Q: The target is a ketosteroid isomerase-like protein from Bacteroidota, possibly a single domain of it: MSTKELVEKYFDAIINGRFEEISMYQSPSYVRWISGEGSWPFGGFQDEQRMAQIFGIIRERFPDGLKITINSIIVEGNKAVVQIRNYAKRIDGRIYDNQIVFLITVENGLITEQKEFLDTIMVNELFCGTLT

The starting antibody Fv is: VH: DVQLQESGPSLVKPSQTLSLTCSVTGDSITIGYWSWIRKFPGNRLEYMGYVAFDGNTLYNPSLKSRISITRDTSKNQYYLDLNSVTTEDTATYYCANLKLDYWGQGTLVTVSA VL: DIVLTQSPATLSVTPGNSVSLSCRASQSVEYRLHWYQQKSHESPRLLIKYAKELASGIPSRFSGSGSGTDFTLSINSVETEDFGMYFCQQFKNDLTTFGGGTKLEIK

Where does it sit?

A: It lies across the target's loop residues Gln26 to Tyr30 and Phe45 to Asp47, strand residues including Val31 and Glu113, and helical residues including Met24 and Glu48. H: and L: mark the antibody's heavy and light chains, each numbered sequentially, and unprefixed residues are the target's. Every structure and every verdict on binding here is computed, not measured.

Q: The first step changes H:lysine 99 to arginine, in CDR-H3. What happens?

A: The substitution is predicted to be tolerated, with no gain, so lysine stays. Lysine hydrogen-bonds to the Tyr30 backbone, whereas arginine only grazes that residue. The contacts don't explain why this costs nothing.

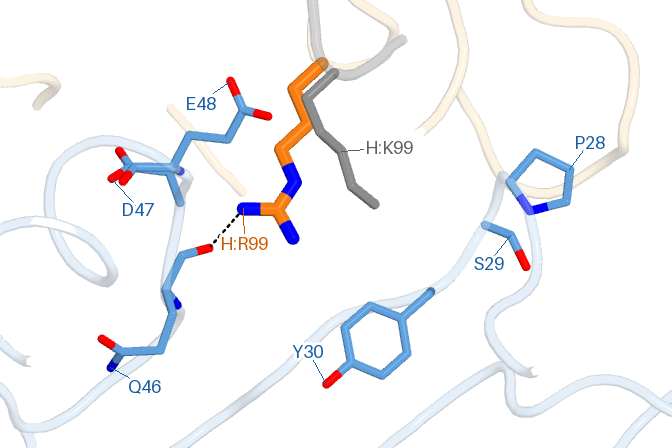
H:lysine 99 to arginine near Pro28, Ser29 and Tyr30, with the old side chain gray, the new one orange and target residues blue. Here and below, any dashes link polar atoms that lie close in one sampled model; some don't hold up in repeat predictions, and the text doesn't count them.

Q: What about H:tyrosine 33 to leucine, in CDR-H1?

A: That is predicted to be severely damaging. Tyrosine rests against Pro28, and with leucine the complex cannot be placed reliably. Aromatic faces stack well on proline rings, which a branched aliphatic side chain probably cannot imitate.

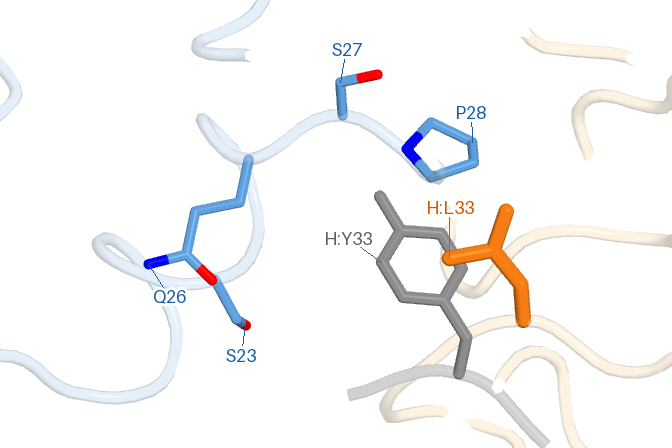
H:tyrosine 33 to leucine near Gln26, Ser27 and Pro28.

Q: And L:tyrosine 31 to methionine, in CDR-L1?

A: It is predicted to be damaging. Tyrosine lies against Val31 and Phe45 and hydrogen-bonds to Glu113. Methionine keeps only Phe45, though L:Arg32 now touches Val31. The position seems to need both a broad hydrophobic surface and a polar tip.

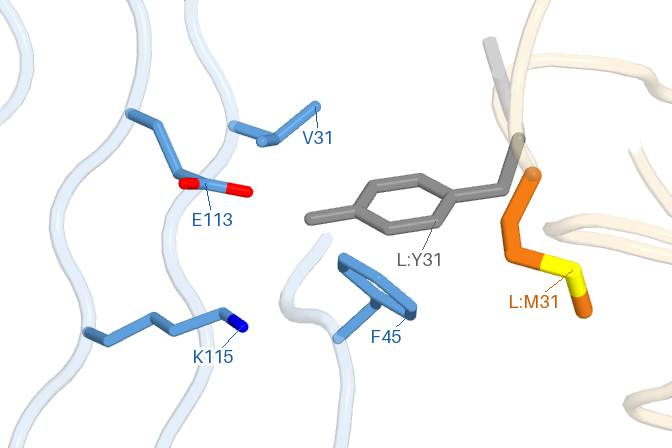
L:tyrosine 31 to methionine near Val31, Phe45 and Glu113.

Q: How does L:tyrosine 50 to alanine, in CDR-L2, fare?

A: The prediction is that it is highly damaging. This tyrosine also covers Val31 and Phe45, and it hydrogen-bonds to the Gln46 backbone. Alanine yields no dependable pose, plausibly because a methyl group can neither cover that patch nor make the bond.

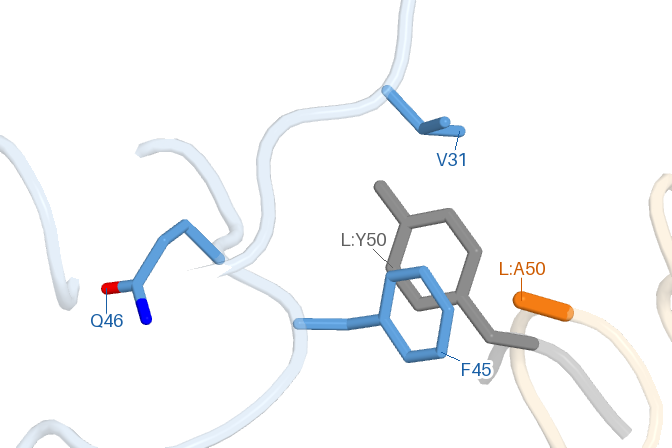
L:tyrosine 50 to alanine near Val31, Phe45 and Gln46.

Q: Suppose we change H:tyrosine 33 to histidine?

A: This is predicted to be damaging, though less so than leucine. Histidine keeps Pro28, touches Leu110 and hydrogen-bonds to the Gln26 backbone, but the pose shifts. New contacts appear, including a salt bridge from H:Lys99 to Glu48, while hydrogen bonds from H:Lys99 to Tyr30, L:Tyr31 to Glu113 and L:Arg32 to Thr112 disappear. The smaller ring may seat the antibody less well, and the starting design remains the best design so far.

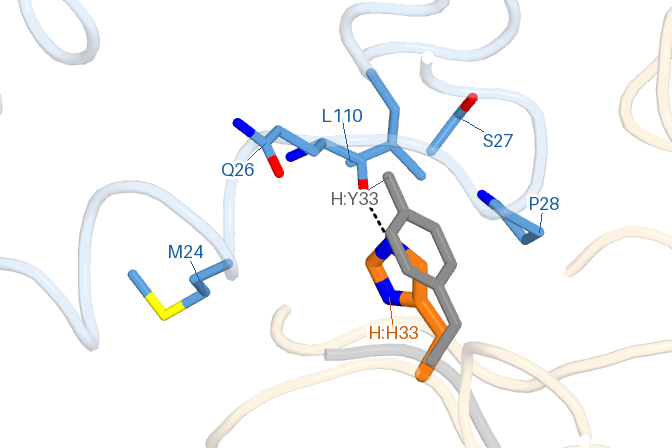
H:tyrosine 33 to histidine near Gln26, Pro28 and Leu110, with the old binder laid onto the new pose.

Q: What does H:phenylalanine 53 to asparagine do in CDR-H2?

A: It is predicted to be advantageous and gives the best design so far. Phenylalanine simply leans on Ser23 and Met24. Asparagine keeps Met24 and hydrogen-bonds to Ser23 and the Glu20 backbone, so a small amide appears to suit this partly polar helix.

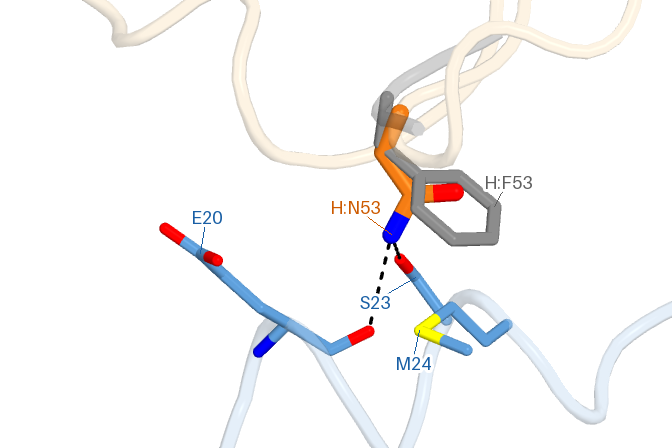
H:phenylalanine 53 to asparagine near Glu20, Ser23 and Met24.

Q: Next is H:asparagine 97 to aspartate, in CDR-H3. Does it matter?

A: The swap is predicted to be tolerated, changing little, and is not kept. Asparagine only brushes Glu48 and aspartate makes no lasting contact, so the new charge probably lies too far away to matter.

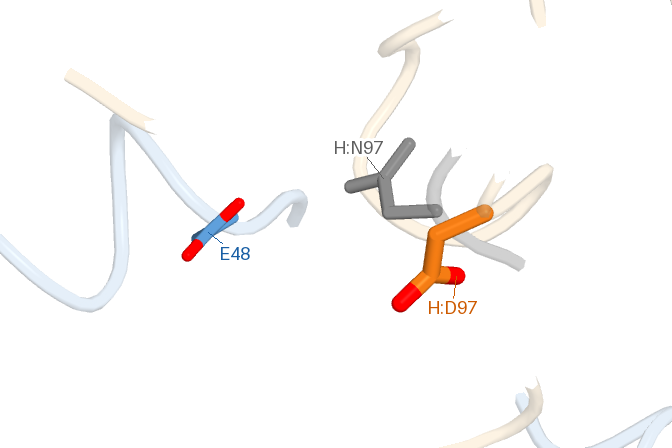
H:asparagine 97 to aspartate near Glu48.

Q: And L:glutamate 53 to glutamine, in CDR-L2?

A: Glutamine is predicted to be advantageous and joins the best design so far. Glutamate forms a salt bridge with Arg50 but also sits near the negative Glu37. Glutamine gives up the bridge, keeps the hydrogen bond to the Phe45 backbone and rests against that residue, while H:Lys99 gains a bond to the Pro28 backbone. Relief of the repulsion likely outweighs the lost bridge.

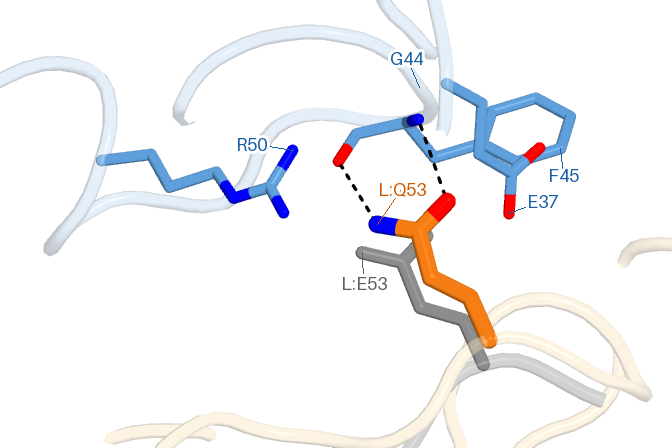
L:glutamate 53 to glutamine near Glu37, Phe45 and Arg50.

Q: What follows from L:arginine 32 to serine, in CDR-L1?

A: That substitution is predicted to be very damaging. Arginine hydrogen-bonds to the backbones of Ser29 and Thr112, and with serine no trustworthy pose emerges. Serine is presumably too short to span them.

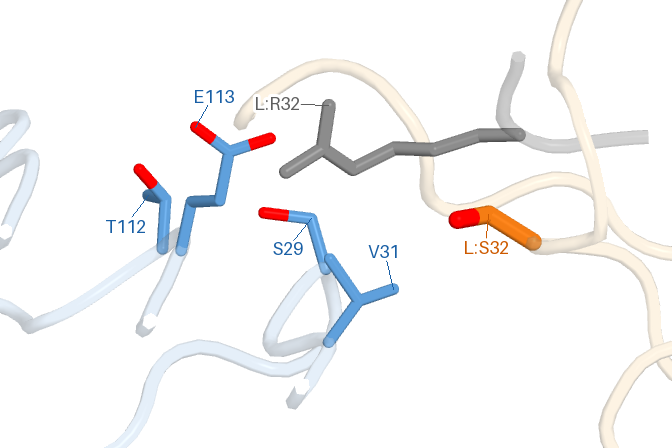
L:arginine 32 to serine near Ser29 and Thr112.

Q: How about L:phenylalanine 91 to glutamine, in CDR-L3?

A: It is predicted to be damaging. Phenylalanine sits against Ser29 and Val31, while glutamine scarcely reaches Ser29. The bonds from H:Lys99 to Pro28 and L:Tyr50 to Gln46 also go, suggesting that the ring both covers Val31 and steadies the surrounding interface.

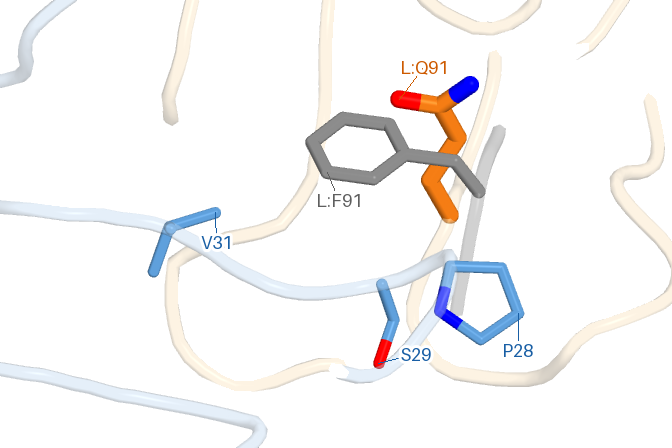
L:phenylalanine 91 to glutamine near Pro28, Ser29 and Val31.

Q: The next step changes H:leucine 100 to arginine, in CDR-H3. With what result?

A: Arginine is predicted to be advantageous, making this the best design so far. Leucine has no consistent contact, whereas arginine lies along Glu48 and forms a salt bridge with it. H:Asp27 also no longer sits near the like-charged Glu48, although hydrogen bonds from H:Thr30 to Glu20 and H:Asn53 to Ser23 are lost. Engaging Glu48 and easing that repulsion may both contribute.

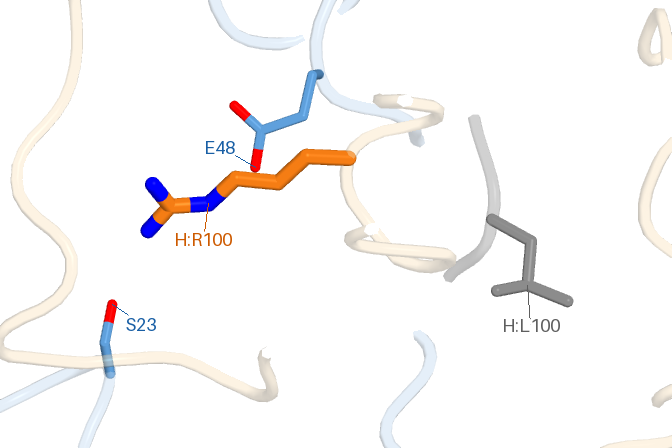
H:leucine 100 to arginine near Ser23 and Glu48, with the old binder laid onto the new pose.

Q: What about L:arginine 32 to tyrosine?

A: Tyrosine is predicted to be severely damaging, like serine. Arginine's bonds to Ser29 and Thr112 give way to a model too uncertain to read. Bulk is apparently no substitute for a flexible side chain tipped with several hydrogen-bond donors.

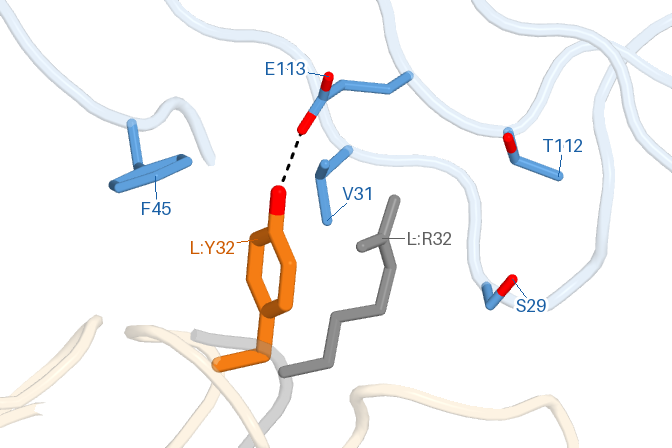
L:arginine 32 to tyrosine near Ser29, Val31 and Thr112.

Q: And H:arginine 100 to isoleucine?

A: This is predicted to be tolerated, about level with arginine, which stays. Isoleucine loses the salt bridge but still lies against Glu48. Since leucine makes no steady contact, reaching Glu48 may matter more than pairing with its charge.

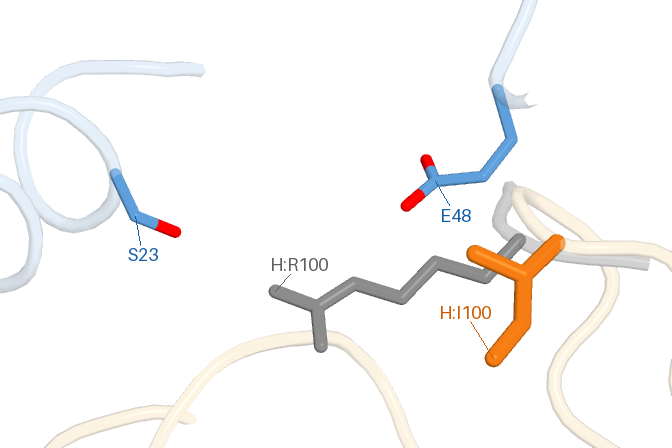
H:arginine 100 to isoleucine near Ser23 and Glu48.

Q: What happens with L:glutamine 53 to tyrosine?

A: The change is predicted to be tolerated without improvement, so glutamine remains. Tyrosine keeps the bond to the Phe45 backbone, lies against that residue and adds a hydrogen bond to Glu37. Both side chains are neutral, which fits the idea that removing the negative charge is what helps.

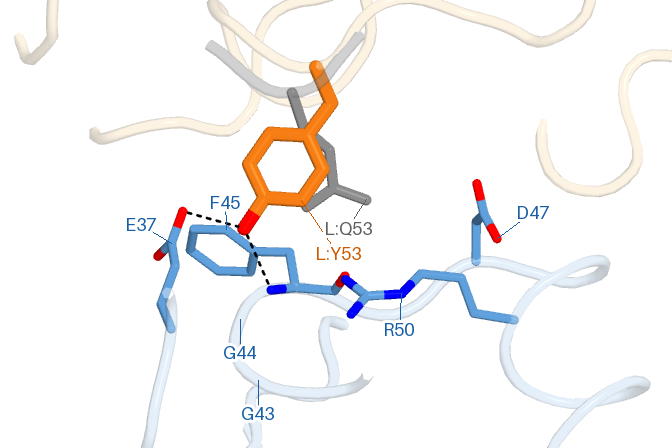
L:glutamine 53 to tyrosine near Glu37, Phe45 and Arg50.

Q: Which design is best overall?

A: It combines H:phenylalanine 53 to asparagine, L:glutamate 53 to glutamine and H:leucine 100 to arginine. It is predicted to bind far better than the start, with a confidently modelled interface.

Its sequence is: VH: DVQLQESGPSLVKPSQTLSLTCSVTGDSITIGYWSWIRKFPGNRLEYMGYVANDGNTLYNPSLKSRISITRDTSKNQYYLDLNSVTTEDTATYYCANLKRDYWGQGTLVTVSA VL: DIVLTQSPATLSVTPGNSVSLSCRASQSVEYRLHWYQQKSHESPRLLIKYAKQLASGIPSRFSGSGSGTDFTLSINSVETEDFGMYFCQQFKNDLTTFGGGTKLEIK

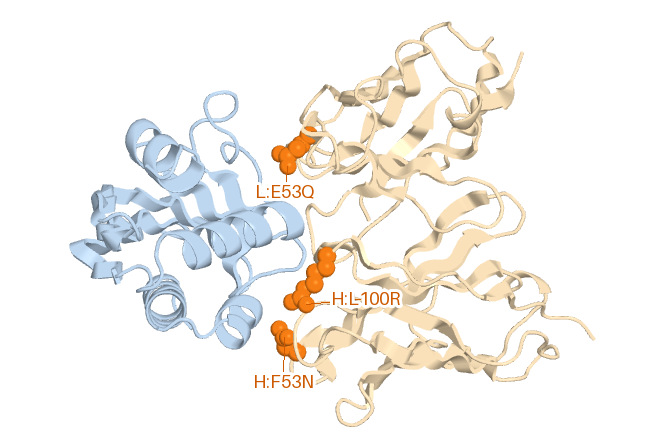
The whole final complex, with the target pale blue, the binder pale orange and side chains that differ from the start as orange spheres.

Q: What does this target want from a binder?

A: The predictions favor an aromatic core: H:Tyr33 on Pro28, L:Tyr31 and L:Tyr50 over Val31 and Phe45, and L:Phe91 against Ser29 and Val31. The two light-chain tyrosines also supply hydrogen bonds to Glu113 and the Gln46 backbone. L:Arg32 belongs to this core too, linking the backbones of Ser29 and Thr112.

Around it, they favor a small amide at H:53 beside Met24, a neutral hydrogen-bonding residue at L:53 beside Phe45, and a side chain that reaches Glu48 from H:100, whether arginine or isoleucine. H:99 accepts lysine or arginine, and H:97 asparagine or aspartate. They argue against shrinking the core aromatics or removing their rings, replacing L:Arg32, and placing a negative charge next to Glu37.